User: Which surface of this inorganic diphosphatase from Candidatus Staskawiczbacteria does the nanobody cover?

Target: MSYENIPFGTPEKFNVVVEIQKGGQVKYEYDEEWCEVKVSAIFKNGFSFPFDYGYVPETRGGDGDHLDVFVLGSQSVRMGAIVECRPIGIIELINRREKDDKVLAIPLNDLGSKNIKTLEDLPFDYKNIFEDFFKELAVQRNKTMEISGYKDAQTAIQELGLAHKNFK

Starting nanobody: QVKLEESGGGLVQAGRSLRLSCAASEHLSRNYVMGWFRQAPGKERESVAVIILIAGLTSYADSVKGRFTISRDNAKKTLYLQMNSLKPEDTAVYYCAATLSIGLSDASWGQGTQVTVSS

Predicted structure:
């Protein structure tokens, strides 16, 4: 299986390579030098990801890595799976003074989530949920992380398009 | 289909506490999102408290923050809502919900339990 050949898609319908499953306590990352998936963190004290998490192929974000995505699907998919998604918003995050935004997205073929179009359609206070999540992630990674805002699906589409153009 | 049954409602004096329970007909895996919702007469149902079980992350409506606590017992088919410092505006029918999806369209709902807070 080769991760280098997975296309971006479009900003409205883009691919995500899942790195961490919902409930996952190990962060896997694709290492471009090895061309393989490596363990980048093992979390402690029961800390786990609340949703599937991965990256968008053929993108470069503000921190020089691929653009990252939370996949808010009704079911978890296996690590390494490719999921076609649509954006519902974006978390504006500053990680050690670098822009490290996270797209929030829904799988296109997820019938259980078809009615979720915006962040406000979520049945929970997403700002509270993600603030608490990133607070603990910062502790786990010994980093400084701060949410500077939340933006809508149109802003996420613009950022996806820009990140793809920056990939080269 | 999971069946949910609320209990613990009743008439209570303002400033006092009440604990609601939601029993599930079967064990719900940690993949569920569960929550408490309420509906006062003539109003739409509103979210009160939600827990994402797999990560232990909770959220609360602004009107109840610091007063209400959602939890699940680890042995459990049971979700709780601890309601402290109750106010007359907390008067409503309280519903328990559970869903595997992010949306509520496929959620299982209980029948509701009445909470009435007198001044």
């Amino acid at each position: 299986m080769s991760y280098e050949n997975i296309p971006f898609g479009t900003p409205e319908k883009f691919n995500v390579v899942v790195e961490i499953q919902k409930g996952g306590q190990v962060k896997y990352e694709y290492d471009e030098e090895w061309c393989e998936v490596k363990v980048s963190a093992i979390f402690k004290n029961g800390f786990s990801f609340p949703f599937d998490y991965g990256y968008v192929p053929e993108t470069r974000g503000g921190d020089g890595d691929h653009l990252d995505v939370f996949v808010l699907g009704s079911q978890s998919v296996r690590m390494g799976a490719i999921v076609e998604c649509r954006p519902i918003g974006i978390i504006e995050l500053i990680n050690r003074r670098e822009k490290d935004d996270k797209v929030l997205a829904i799988p296109l073929n997820d019938l259980g989530s078809k009615n979720i179009k915006t962040l406000e359609d979520l049945p929970f206070d997403y700002k509270n949920i993600f603030e608490d999540f990133f607070k603990e992630l910062a502790v786990q990674r010994n980093k400084t992380m701060e949410i500077s805002g939340y933006k809508d699906a149109q802003t996420a589409i613009q950022e996806l398009g820009l990140a793809h153009k920056n990939f080269k | 289909q999971v069946k949910l049954e609320e209990s613990g409602g009743g008439l209570v004096q303002a400033g006092r506490s009440l604990r609601l329970s939601c029993a599930a007909s079967e064990h719900l895996s940690r993949n569920y999102v569960m929550g408490w919702f309420r509906q006062a007469p003539g109003k739409e149902r509103e979210s009160v408290a939600v827990i994402i079980l797999i990560a232990g992350l909770t959220s609360y409506a602004d009107s109840v923050k610091g007063r209400f606590t959602i939890s699940r017992d680890n042995a459990k088919k049971t979700l709780y809502l601890q309601m402290n410092s109750l106010k007359p505006e907390d008067t409503a029918v309280y519903y328990c919900a559970a869903t595997l999806s992010i949306g509520l369209s496929d959620a299982s709902w209980g029948q509701g339990t009445q909470v009435t807070v007198s001044s």

Model: It covers a hydrophobic patch around target residues P50, F51, L72, F124 and I129, bordered by polar loops. All structures and outcomes here come from computation, not experiment.

User: In the binder's CDR3, L100 grazes target K22, S74 and Q75. What does L100K do?

Model: Computed binding drops sharply, and the variant has no reliable placement. Such marginal contacts don't explain the loss.

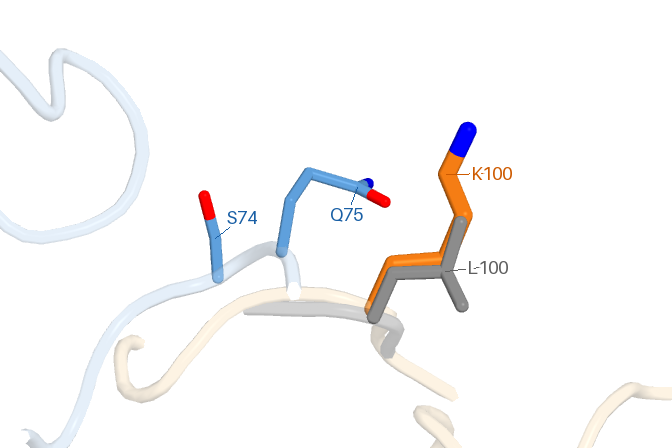
L100K overlaid on the earlier pose near S74 and Q75, with the old side chain gray, the new orange and target residues blue. These views use one predicted model apiece and draw its polar contacts as dashes; some don't hold up in repeat predictions, and the text doesn't count them.

User: S101 touches target G112 and hydrogen-bonds to its backbone. What about S101G?

Model: It is predicted to bind worse, with an uncertain pose. Glycine removes the hydroxyl and may loosen the loop.

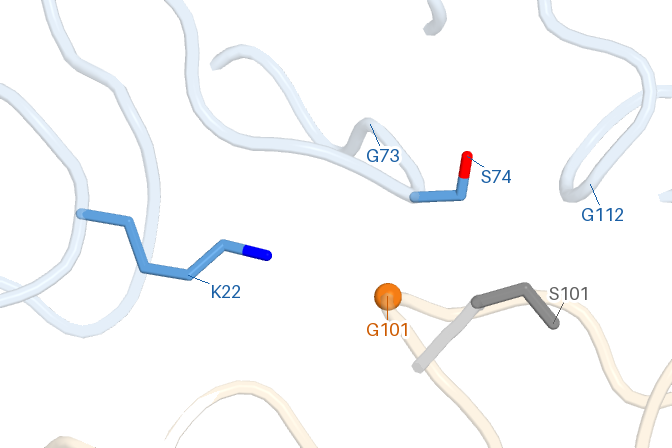
S101G near target G73, S74 and G112.

User: In CDR2, A55 rests against target P50. And A55I?

Model: The modelled interaction gets much weaker, and no clear pose emerges. A bulky, branched side chain probably doesn't fit here.

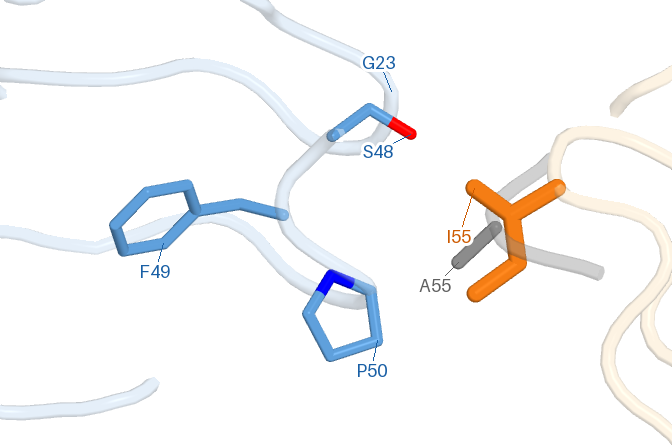
A55I near target S48, F49 and P50.

User: G103 skims target G112 and I116. How does G103N fare?

Model: Computed binding is essentially unchanged, so the substitution is dropped. Asparagine hydrogen-bonds to the G112 backbone, perhaps only replacing bonds to water.

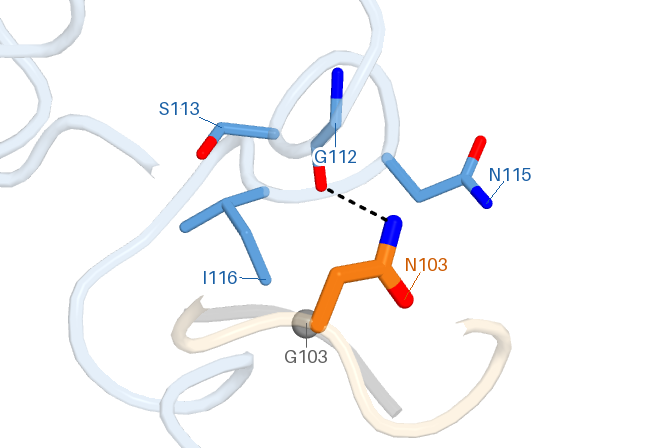
G103N near target G112 and I116.

User: I102 nestles against target F51, L72 and L122. What follows from I102N?

Model: It greatly underperforms in silico and cannot be placed reliably. A polar amide likely suits this oily pocket poorly.

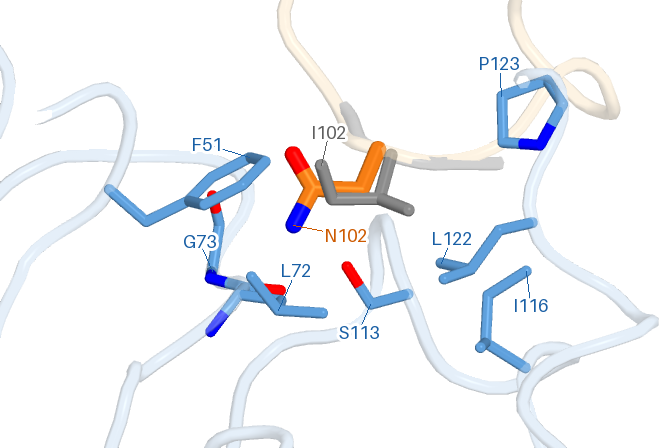
I102N overlaid on the earlier pose near target F51, L72 and L122.

User: Suppose I52L, I102V and L104S come together. I52 touches target F51, F124 and I129, I102 occupies that pocket, and L104 meets target P123.

Model: Computed binding falls steeply, leaving the pose unresolved. Reshaping or shrinking several hydrophobic contacts may spoil the fit, but the effects can't be separated. The starting nanobody remains the working design.

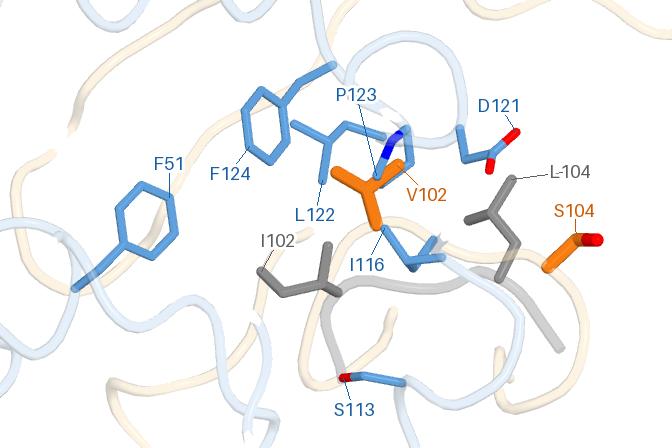
I102V and L104S overlaid on the earlier pose near target F51, L122 and P123.

User: What about L57F, L100K and L104Y? L57 touches target P50 and I129, L100 grazes the polar border, and L104 meets P123.

Model: This variant is predicted to bind far better and becomes the working design. The pose shifts: F57 lies against target P50, D132 and F133, Y104 meets S74 and G112, and K100 just brushes S74. Binder N31 gains a hydrogen bond to target Q75 and V33 reaches F124, while I52 leaves F124 and I129.

The aromatic rings plausibly cover more surface than the leucines, though no substitution can be credited individually. L100K was harmful alone, so its effect may depend on context or be outweighed.

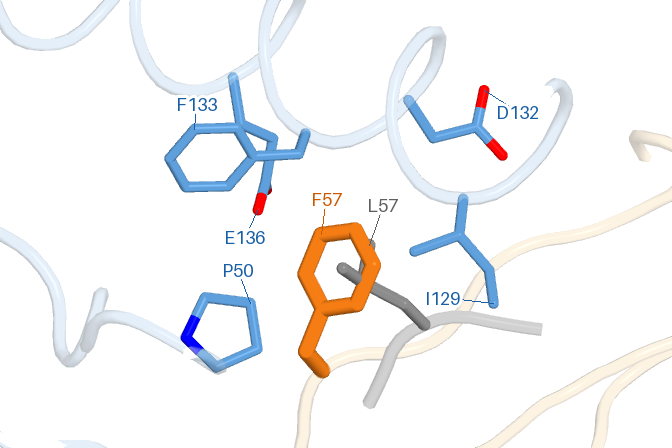
L57F near target P50, D132 and F133.

User: Now A55 touches target P50 and hydrogen-bonds through its backbone to S48, S101 bonds to the L72 and G73 backbones, and I102 contacts F51, L72 and I129. What do A55S, S101F and I102L do?

Model: The modelled interaction becomes far weaker, without a dependable pose. Losing the S101 hydroxyl could contribute, as could crowding.

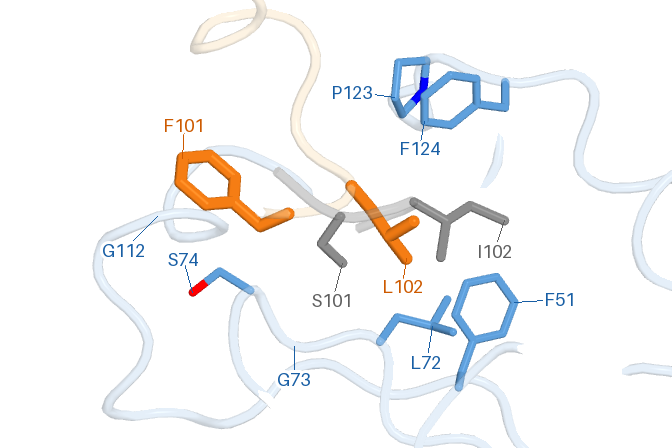
I102L and S101F near target F51, L72 and G73.

User: G35 grazes target F124, T99 presses against it, and Y104 meets S74 and G112. How about G35E, T99W and Y104M?

Model: Predicted binding is much worse, and the placement is uncertain. Charge or bulk beside F124 may be responsible, or the missing tyrosine ring.

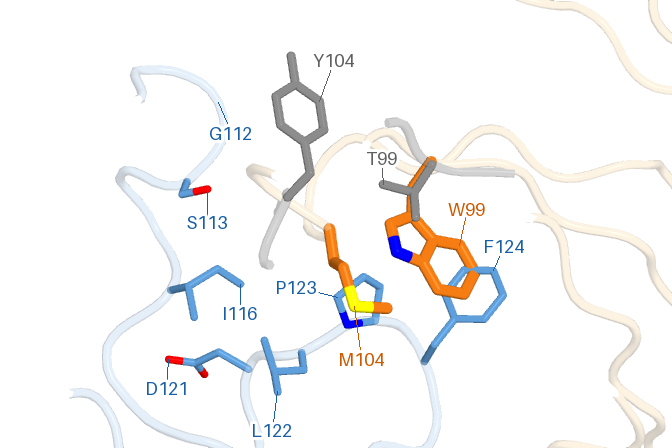
Y104M and T99W overlaid on the earlier pose near target G112 and F124.

User: What does I102V do alone, where isoleucine contacts target F51, L72 and I129?

Model: Computed binding goes far down, with no trustworthy pose. Valine is one carbon smaller and probably underfills the pocket.

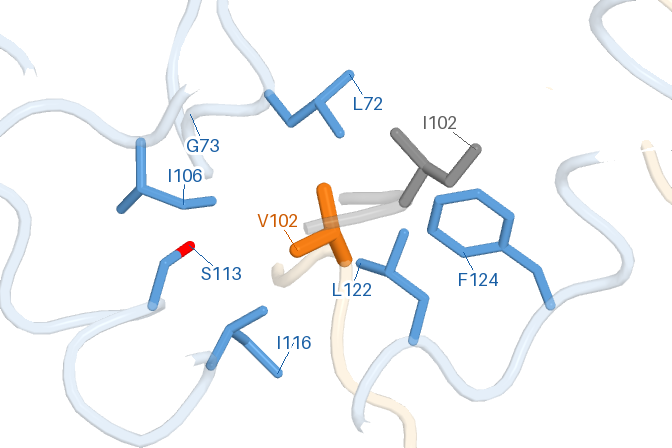
I102V near target L72, L122 and F124.

User: In CDR1, M34 hardly reaches target F124. And M34T?

Model: It underperforms badly in silico, and its pose is unclear. That faint contact explains little. This position usually faces the nanobody's core, so threonine might undermine loop support.

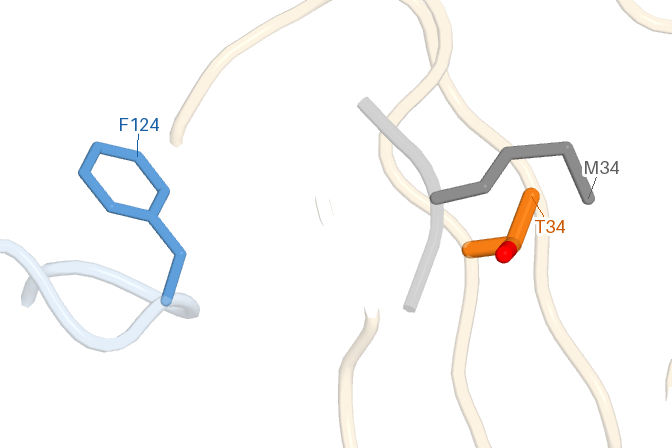
M34T near target F124.

User: A55 rests on target S48 and P50, Y104 meets S74 and G112, and S105 hydrogen-bonds to the G112 backbone while touching N115 and I116. What do A55N, Y104N and S105L do together?

Model: The variant is predicted to bind much worse. N55 hydrogen-bonds to target S48 and N104 to S74, while L105 stays against N115 and I116 but loses the bonds to G112. The new polar contacts may not make up for those bonds and the tyrosine ring, though no single substitution can be blamed.

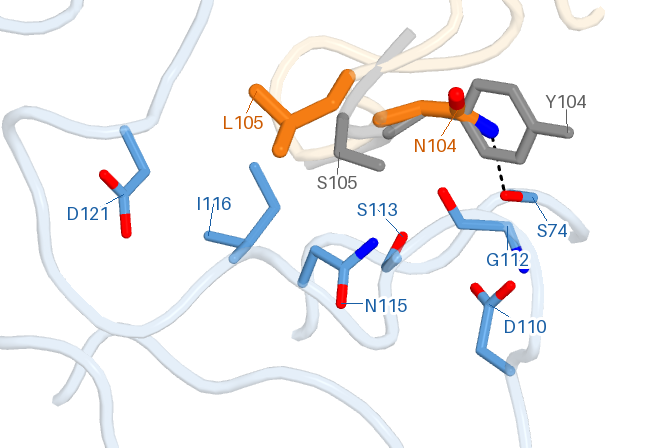
Y104N and S105L near target S74, G112 and I116.

User: A107 lightly brushes target P123. What happens with A107V?

Model: Computed binding goes up, and this becomes the working design. Valine sits against P123, its extra methyl groups apparently closing a gap beside the nonpolar proline ring.

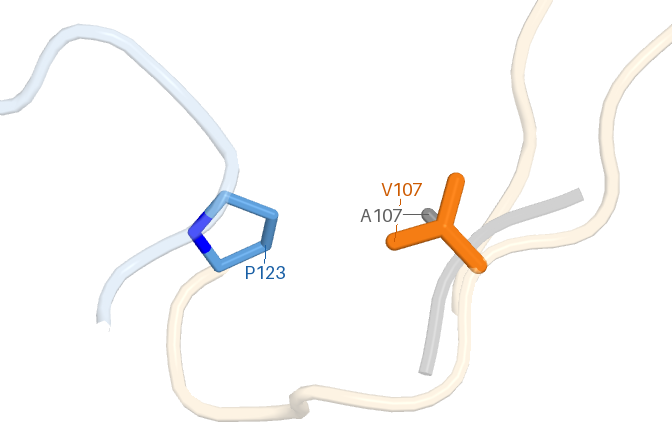
A107V near target P123.

User: I52 lies against target P50 and F51. What about I52Y?

Model: It is predicted to bind far worse and finds no convincing placement. Tyrosine is probably too large for this spot.

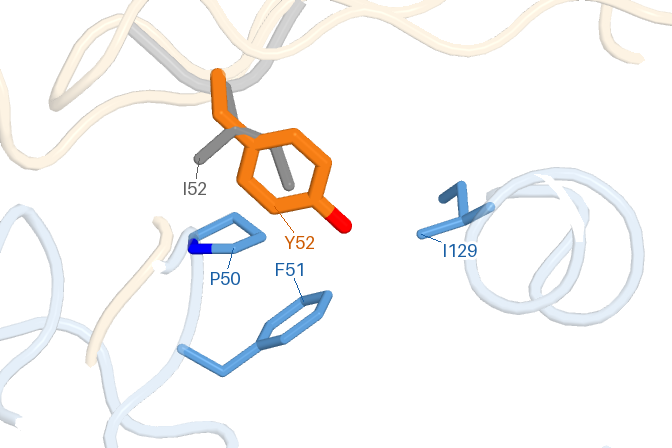
I52Y overlaid on the earlier pose near target P50 and F51.

User: G35 still skims target F124. How does G35P do?

Model: The modelled interaction weakens greatly, with the pose in doubt. Proline may distort the binder's strand.

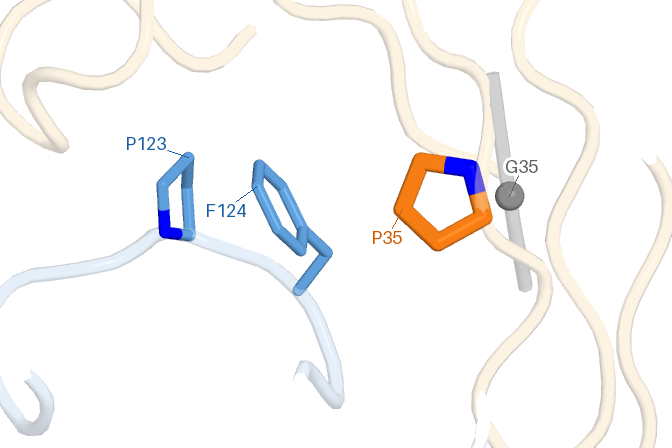
G35P near target P123 and F124.

User: I102 now contacts target F51, L72 and F130. What does I102V do in this background?

Model: Computed binding again drops steeply. The pose shifts, and valine keeps F51 but trades L72 and F130 for L122 and F124, suggesting that isoleucine's reach matters.

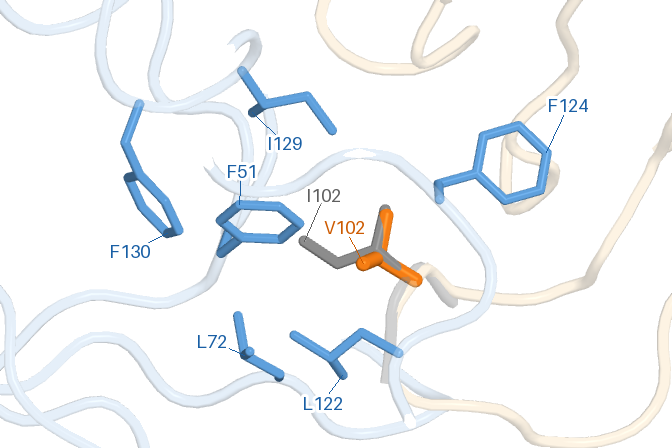
I102V near target F51, L72 and F130.

User: Consider G35V, G103V and S105Y. G35 grazes target F124, G103 skims residues including L72, I106 and L122, and S105 touches I116.

Model: Together they strongly underperform in silico. Both valines make closer contact and Y105 keeps I116, but binder V33 and V50 lose target F124. The added bulk may displace existing contacts.

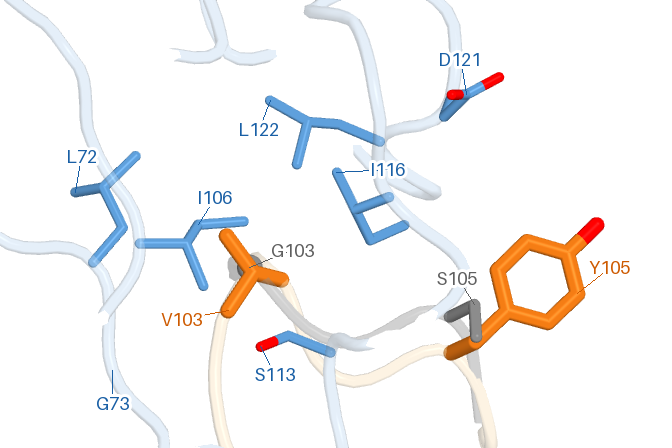
G103V and S105Y near target L72, I106 and I116.

User: F57 rests on target P50, D132 and F133. And F57Y?

Model: The modelled interaction gets much weaker. Tyrosine keeps those partners and adds I129, but binder N31 loses target Q75 and V50 loses I129. Accommodating the hydroxyl may nudge the whole interface.

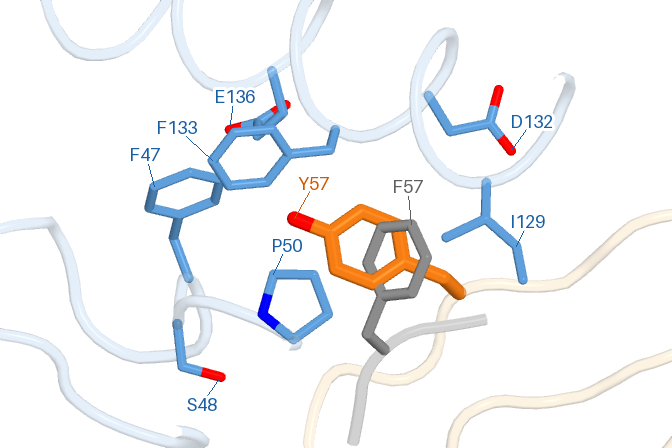
F57Y near target P50, I129, D132 and F133.

User: Which design comes out best overall?

Model: The one carrying L57F, L100K, L104Y and A107V. It has a confidently modelled interface and is predicted to bind far better than the start.

Its sequence: QVKLEESGGGLVQAGRSLRLSCAASEHLSRNYVMGWFRQAPGKERESVAVIILIAGFTSYADSVKGRFTISRDNAKKTLYLQMNSLKPEDTAVYYCAATKSIGYSDVSWGQGTQVTVSS

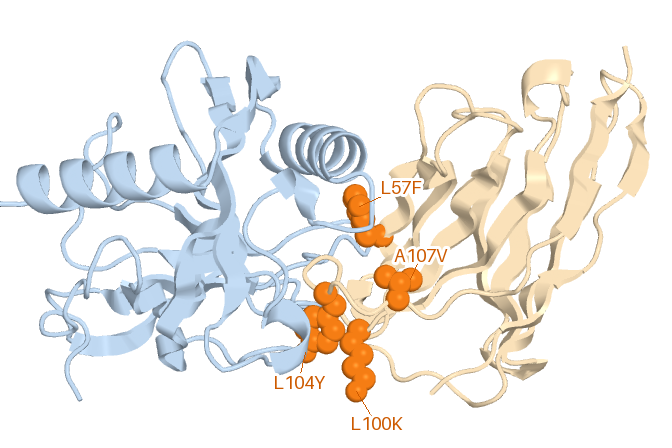
The final complex, with the target pale blue, the binder pale orange and the changed side chains as orange spheres.

User: What does this target want from a binder?

Model: The predictions favor a closely fitted hydrophobic center: isoleucine at binder 102 against target F51, L72 and F130, isoleucine at 52 against P50 and F51, phenylalanine at 57 against P50 and F133, and valine at 107 on P123. Binder V33, F37, V50 and T99 surround target F124.

At the rim, they favor a small alanine at 55, serine at 101 bonding to the target backbone, and tyrosine at 104 bonding to S74 and D110, though that tyrosine's contribution is never isolated. They disfavor a shorter or polar residue at 102, extra bulk at 52 or 55, a hydroxyl on the ring at 57, and disturbing binder M34 or G35.